Nanobody design against Gar1

The target was Gar1, a component of the H/ACA RNA-protein complex, from Methanococcales.

Target sequence: MEKIELLHETPKGKLIGLGKNQIPIGSMVGITENKKFLRIGIIYDIFGPITRPYVKIIPDDSAKAEIALKNKYLIIKPKNNSKKSYRNKKARKN

Starting nanobody, numbered sequentially like the target: QVQLVESGGGLVQAEGSLRLSCLVSGDVPGLLLVGWYRQAPGKQREFVARIIWDDRTKYADSVRGRFTISKDNSKKTLYLQMGSLQPEDTAVYYCRLDLAIAYWGQGTQVTVSS

In silico complex, binder last:
């Protein structure tokens, strides 16, 4: 799982972190606990070196921002667009 | 798949107490982030209290010291103990569970008469 290391919160309540890889803007970030995903927010900007980008995150609210900062790390949730294609083929057998 | 059902609302006199419950049904092995929100007539829904998986809590300033949030993971139930109730606490109270998306209950009416 790709992780973002959180550095600090901005005065306007956004989160700043460090990524390891190329990350799409709009990606959902969160915390996994007991194999369940808690959404914290979305990535809205990326800047700095391509190999170690700074990531700006809009948290869903201030409570989630606080939770995220104490956790220090967030997980990037992968997109699931391809699952619809596979499910449609199987559903037509019914 | 995931449903939240509030109960325990009603009519109560000022300075009284009430305990709300929220039963979470579905495939939810733990309550990661759960909370209570309320909406008074003509107002926007506002945060009341939340509790996370390690039992750390947060309260709105307007209810701190009077309300207590708790949960029972084995029963998949979230609670709100409300004490020293005032007419301005009158609202529909909603429970919320946050996972990849947010789930809301239908709400339970709390009415505090003077």
């Amino acid at each position: 799982m790709e992780k973002i290391e959180l550095l600090h919160e901005t005065p306007k309540g956004k989160l700043i972190g460090l990524g390891k890889n190329q990350i799409p803007i709009g990606s959902m970030v969160g915390i996994t606990e007991n194999k369940k995903f808690l959404r914290i927010g979305i990535i809205y900007d990326i800047f700095g070196p391509i190999t170690r980008p700074y990531v700006k995150i809009i948290p869903d609210d201030s409570a989630k921002a606080e939770i995220a900062l104490k956790n220090k790390y967030l997980i990037i949730k992968p997109k699931n667009n391809s699952k619809k294609s596979y499910r449609n083929k199987k559903a037509r057998k019914n | 798949q995931v449903q939240l059902v509030e109960s325990g609302g009603g009519l109560v006199q000022a300075e009284g107490s009430l305990r709300l419950s929220c039963l979470v049904s579905g495939d939810v092995p733990g309550l990661l982030l759960v909370g209570w929100y309320r909406q008074a007539p003509g107002k926007q829904r506002e945060f009341v209290a939340r509790i996370i998986w390690d039992d750390r809590t947060k309260y709105a300033d307007s209810v701190r010291g009077r309300f207590t949030i708790s949960k029972d993971n084995s029963k998949k139930t979230l609670y709100l103990q409300m004490g020293s109730l005032q007419p301005e606490d009158t609202a529909v109270y909603y429970c919320r569970l946050d996972l990849a998306i947010a789930y809301w209950g239908q709400g339970t009416q709390v009415t505090v008469s003077s």

Nothing was measured in a lab: every structure and outcome here was computed.

Trial 1 was R56S+L99A. In CDR2, R56 sat near the like charge of target K70, and in CDR3, L99 made a backbone hydrogen bond with target R39. Predicted binding improved, and this became the working design. S56 hydrogen-bonded to K70 and A99 kept the backbone bond, though binder A100 lost its own to target F37. Relief of charge repulsion probably helped, but neither change was tested alone.

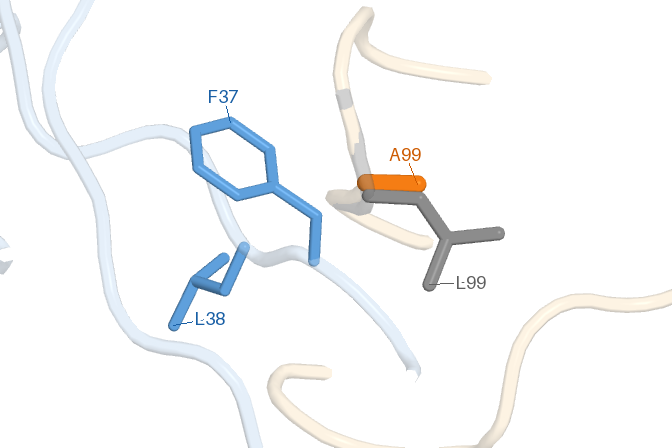
L99A beside target F37 and L38, with the old side chain in gray, the new one in orange and target residues in blue. Throughout, dashed lines are the polar contacts of just the one model drawn; the text counts only contacts that most of the models share.

Trial 2 made G30Y in CDR1, where the glycine only grazed target K36. Predicted binding was reduced, and the change was dropped. The tyrosine packed against target N34, so the contacts do not explain the loss; the loop may need glycine's flexibility.

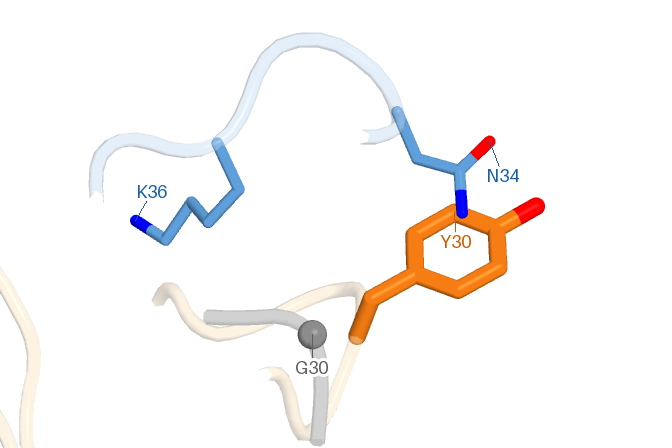
G30Y with target N34 and K36.

Trial 3 combined D27E+W53F. D27 in CDR1 had no stable contact, while W53 in CDR2 rested on target I31, E33 and I67. The pair improved predicted binding and was carried forward. The binder shifted, E27 formed a salt bridge with target K36, and F53 packed on target I67 and K70. Glutamate's longer reach, the smaller ring or both may have helped.

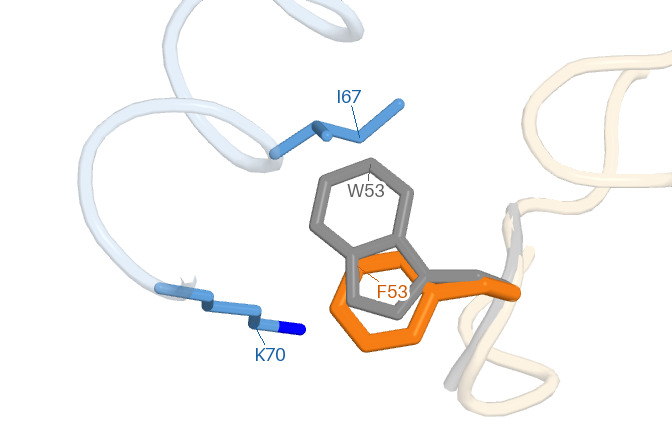
W53F with target I67 and K70, the old binder overlaid on the new pose.

Trial 4 tried E27Y+P29V in CDR1. E27 held the salt bridge to target K36, and P29 lay against target E33, K36 and F37. Predicted binding was greatly reduced, so the working design stayed. The variant could not be placed with confidence. Losing either the negative charge or proline's hold on the loop shape could be responsible.

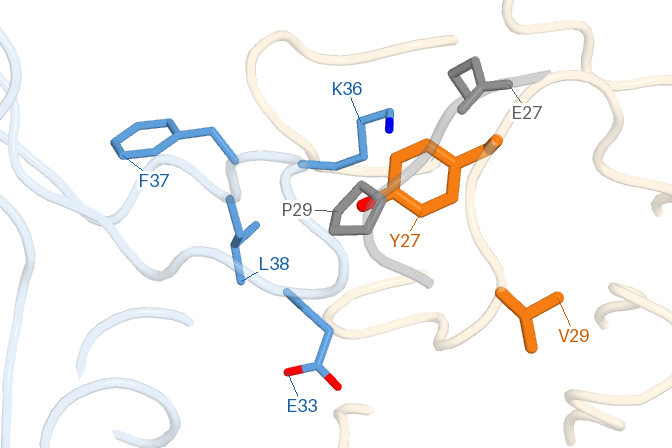
E27Y+P29V overlaid on the earlier pose, with target E33, K36, F37 and L38.

Trial 5 was D54E+Y103F. D54 in CDR2 formed a salt bridge with target K70, and Y103 in CDR3 had no lasting contact. The changes sharply reduced predicted binding and were discarded. No reliable pose emerged. Both are conservative, but a longer acid might fit poorly beside K70, or the tyrosine hydroxyl might support the binder's own structure.

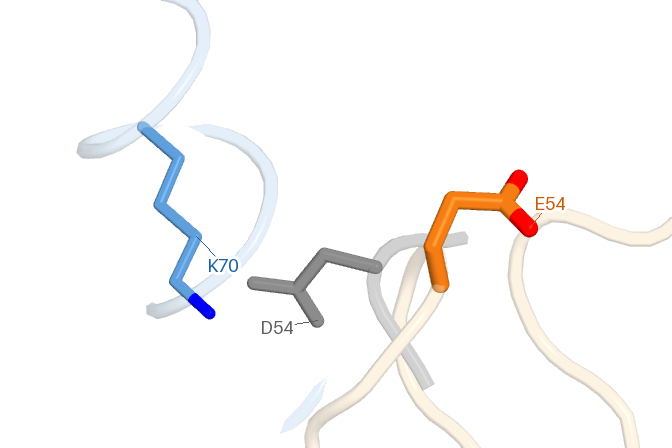
D54E overlaid on the earlier pose, with target K70.

Trial 6 paired E27Q+A100R. E27 was salt-bridged to target K36, and A100 in CDR3 again had its backbone bond to target F37. Predicted binding was much reduced, and neither change was kept. Q27 hydrogen-bonded to K36, while R100 kept the backbone bond and packed on F37 but came near target K77. Both changes made the binder more positive beside target lysines, a likely cost.

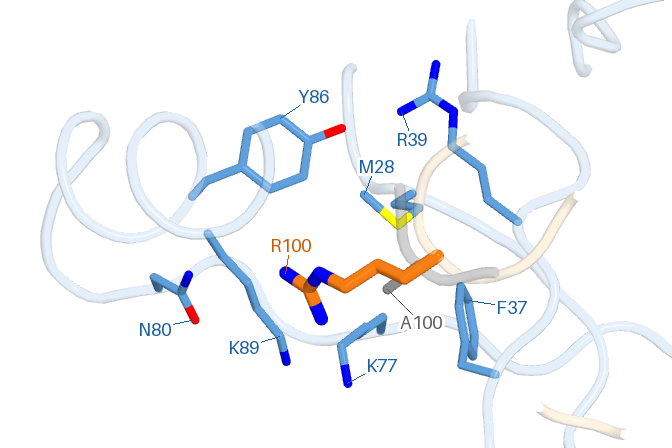
A100R with target M28, F37, R39, K77, N80, Y86 and K89.

In trial 7, the changes were L32K+S56G. L32 in CDR1 packed against target L38, and S56 by now only brushed target E66 and K70. A large reduction in predicted binding ruled the pair out. The binding position became uncertain. Lysine is a poor partner for leucine and may have spoiled that contact, though glycine could also have loosened CDR2.

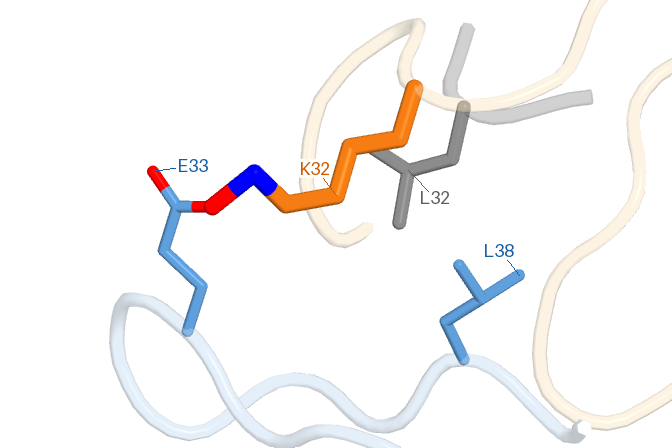
L32K with target E33 and L38.

Trial 8 introduced L33K+I52Y. L33 in CDR1 touched target A63, K64 and I67, and I52 in CDR2 touched target E66 and I67. Predicted binding was strongly reduced, and the working design stood. There was no dependable pose to inspect. A positive charge near K64, or a bulky ring against I67, could have disrupted packing on the target helix.

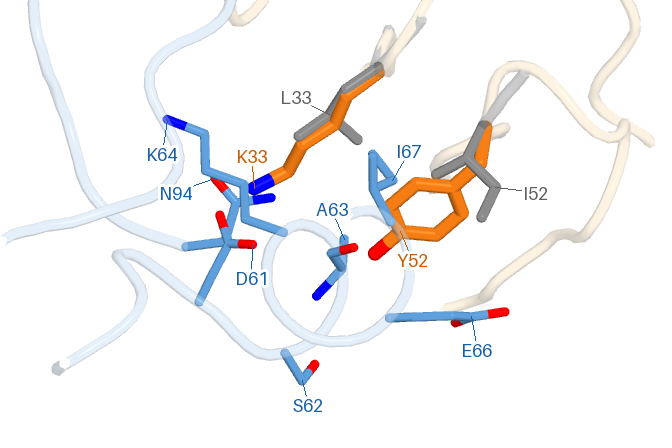
L33K+I52Y overlaid on the earlier pose, with target D61, S62, A63, K64, E66, I67 and N94.

Trial 9 tested R50L in CDR2. The arginine packed on target A63 and formed a salt bridge with target E66. The change greatly reduced predicted binding and was set aside. L50 hardly reached A63, and the binder moved, with L32 gaining target K36 and F37, L33 gaining target L38, and I52 losing E66. Positive charge seems useful here, opposite an acidic residue.

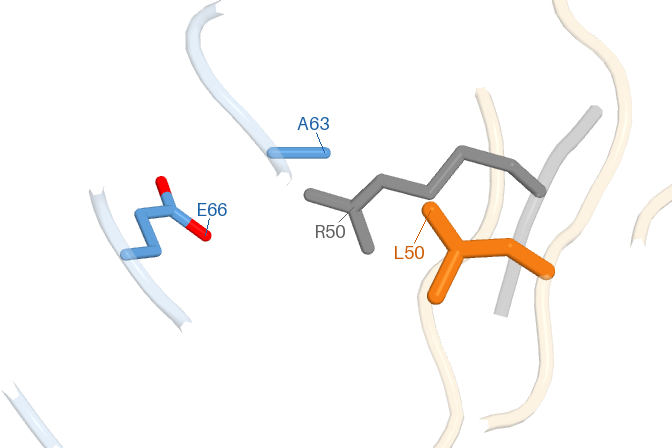
R50L with target A63 and E66.

Trial 10 made L32F+F53L. L32 lay on target L38, and F53 on target I67 and K70. Predicted binding was heavily reduced, and both were reverted. The model found no convincing placement. Both positions stayed hydrophobic, which suggests that size and shape matter at one or both.

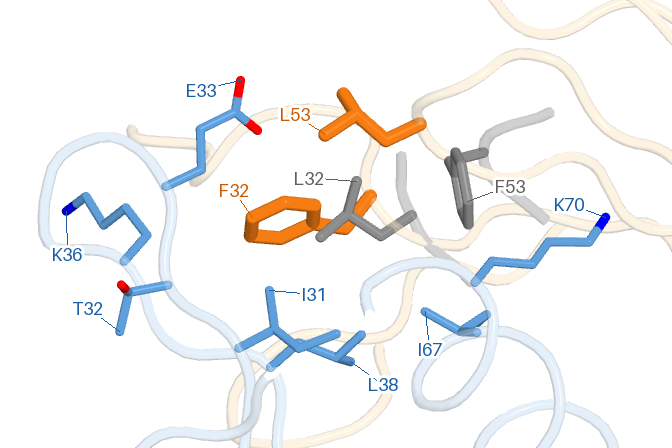
L32F+F53L with target I31, T32, E33, K36, L38, I67 and K70.

Trial 11 was P29D+D54W, replacing the proline against target E33, K36 and F37 and the aspartate paired with target K70. The result was a steep reduction in predicted binding, so the pair was dropped. The pose was unresolved. Tryptophan cannot form the salt bridge, and aspartate at 29 might disturb the loop or repel E33.

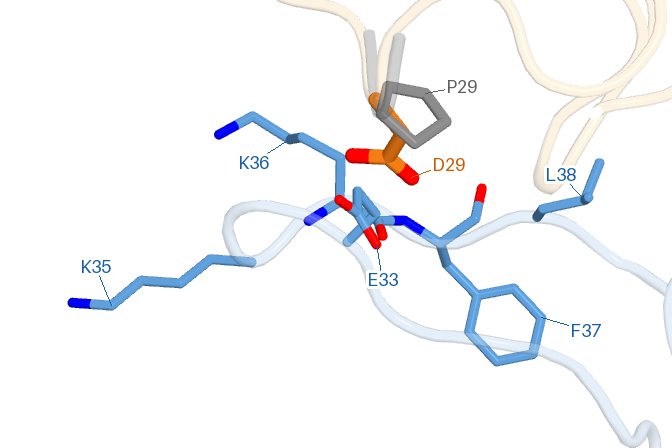
P29D overlaid on the earlier pose, with target E33, K35, K36, F37 and L38.

Trial 12 tried P29M+F53I, at the same proline and at the ring on target I67 and K70. Predicted binding was greatly reduced, leaving the working design as it was. No trustworthy pose was found. Every replacement of P29, and each non-aromatic replacement of F53, had fared badly, but always alongside another change, so their importance remained an inference.

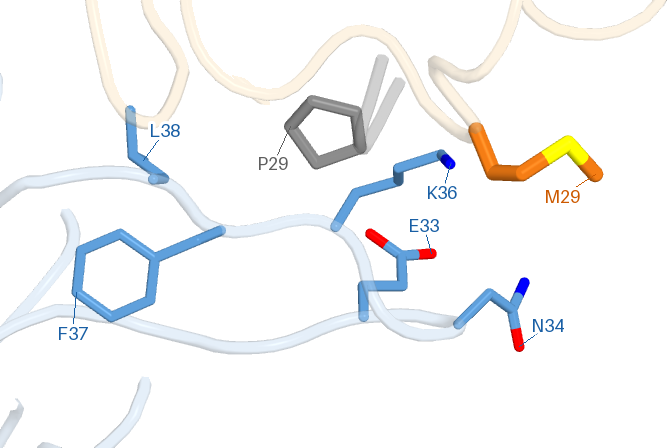
P29M with target E33, N34, K36, F37 and L38.

Trial 13 combined D98S+Y103I in CDR3. D98 packed against target K64 and formed a salt bridge with it, while Y103 had no regular partner on the target. These changes reduced predicted binding severely and were not kept. The complex had no well-defined pose. Losing the charge pair is a plausible cause, though a structural role for Y103 could not be excluded.

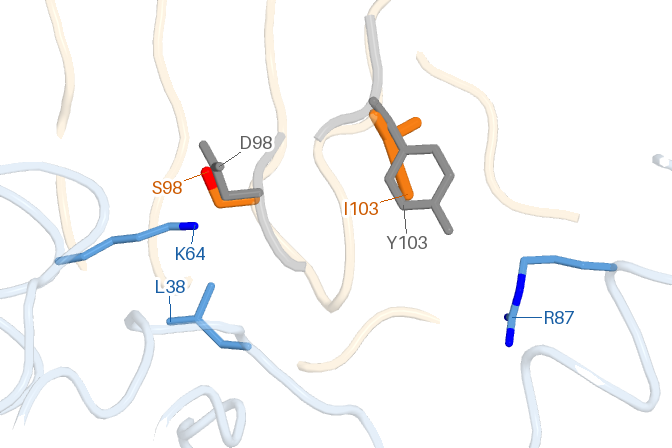
D98S+Y103I with target L38, K64 and R87.

Trial 14 made S56Y, where the serine lightly touched target E66 and K70. Predicted binding was much reduced, and serine stayed. The variant had no reliable placement, so contacts offer no explanation. With arginine also present in a weaker design, large side chains may fit poorly here.

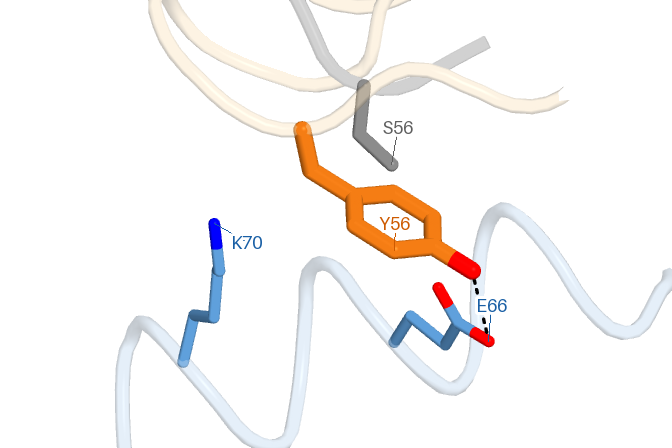
S56Y with target E66 and K70.

Trial 15 tested A100K, at the alanine whose backbone bonded to target F37. A large reduction in predicted binding followed, and the change was discarded. K100 kept that bond and packed on target M28 and F37, but sat near target K77, as arginine had. With no second change involved, this supported the idea that repulsion outweighs extra packing here.

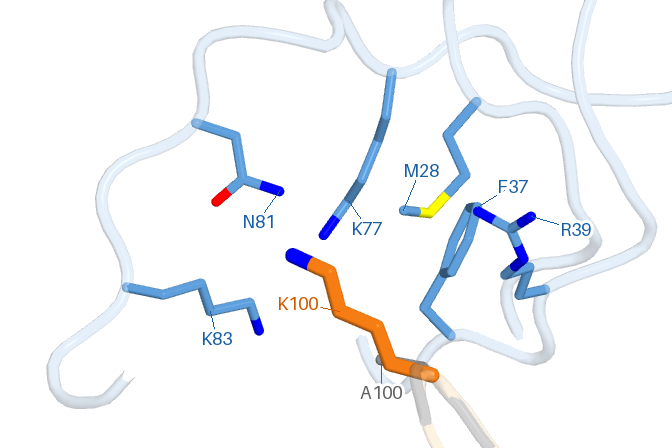
A100K with target M28, F37, R39, K77, N81 and K83.

Trial 16 was V28D in CDR1, where the valine made only glancing contact with target K36. Predicted binding improved, and the change joined the working design. D28 formed a hydrogen bond to K36 involving the backbone. The binder shifted: E27 and P29 stopped packing on K36, L32 gained target K36 and F37, and L33 traded target A63 for L38. Those leucine gains had also appeared with R50L, so they cannot be the whole explanation. The new bond and an acid near lysine probably contributed.

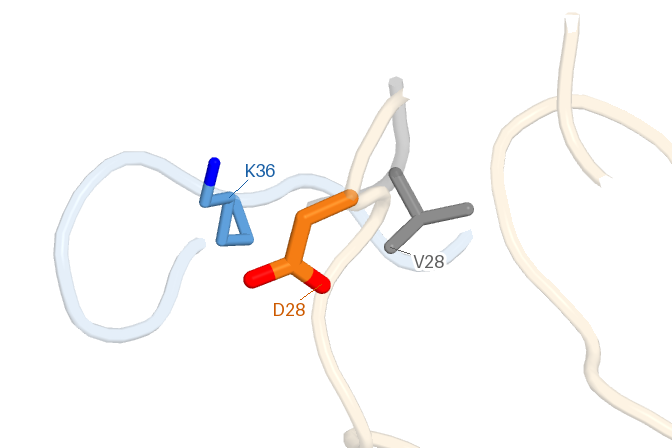
V28D with target K36, the old binder overlaid on the new pose.

Trial 17 tried D98Y, at the aspartate salt-bridged to target K64. Predicted binding was sharply reduced, and aspartate was retained. Y98 packed on target A63 instead, and binder A99 exchanged its backbone bond with target R39 for one to K64. Together with the serine variant, this suggests that position 98 needs its negative charge.

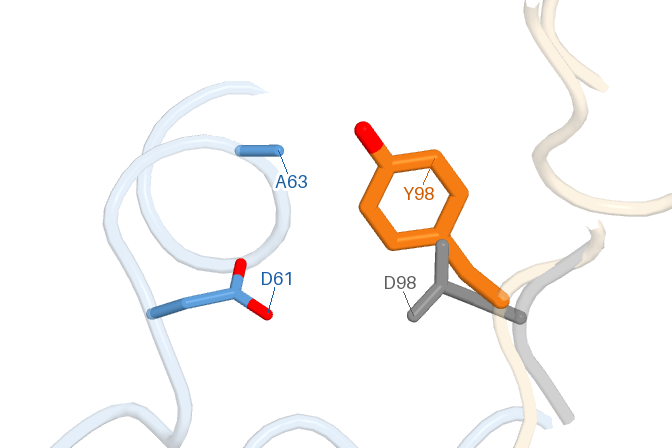
D98Y with target D61 and A63, the old binder overlaid on the new pose.

The best design came from trial 16 and carried D27E+V28D+W53F+R56S+L99A. Its predicted binding was greatly improved over the start, and its interface was modelled with confidence.

Final sequence: QVQLVESGGGLVQAEGSLRLSCLVSGEDPGLLLVGWYRQAPGKQREFVARIIFDDSTKYADSVRGRFTISKDNSKKTLYLQMGSLQPEDTAVYYCRLDAAIAYWGQGTQVTVSS

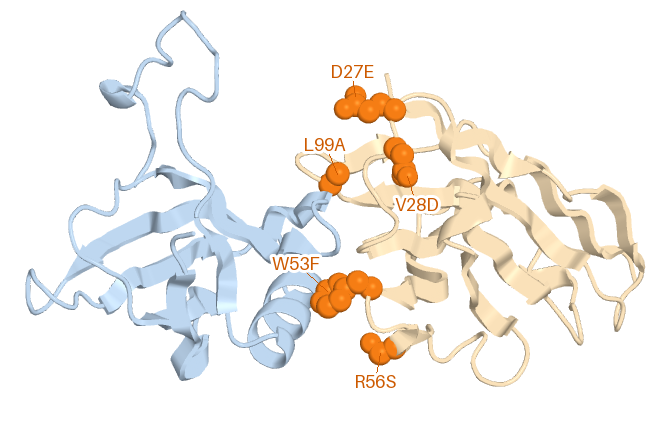
The final complex, with the target in pale blue, the binder in pale orange and side chains that differ from the start as orange spheres.

The predictions favor a hydrophobic center bordered by charges that complement the target. Binder L32 covers target strand residues E33, K36, F37 and L38, while L33 spans L38 and helix residues K64 and I67. Binder I52 and F53 also meet I67, with F53 reaching target I31 and E33. Leucines, an isoleucine and an aromatic ring appear to suit these positions, though they were only changed in pairs.

Around that center, the predictions favor acids near target lysines: D98 at K64, D54 at K70, and E27 and D28 in the loop beside K36. Small, polar S56 hydrogen-bonds to target K70, and alanine suffices at 99 for the backbone bond to target R39. Positive charge suits the region facing target E66, where binder K58 forms a salt bridge and R50 seems worth keeping, although its own bridge was not steady in the final model. The predictions argue against positive charge at 100, tyrosine at 30, 56 or 98 and, less certainly, replacing P29 or putting lysine in the hydrophobic center.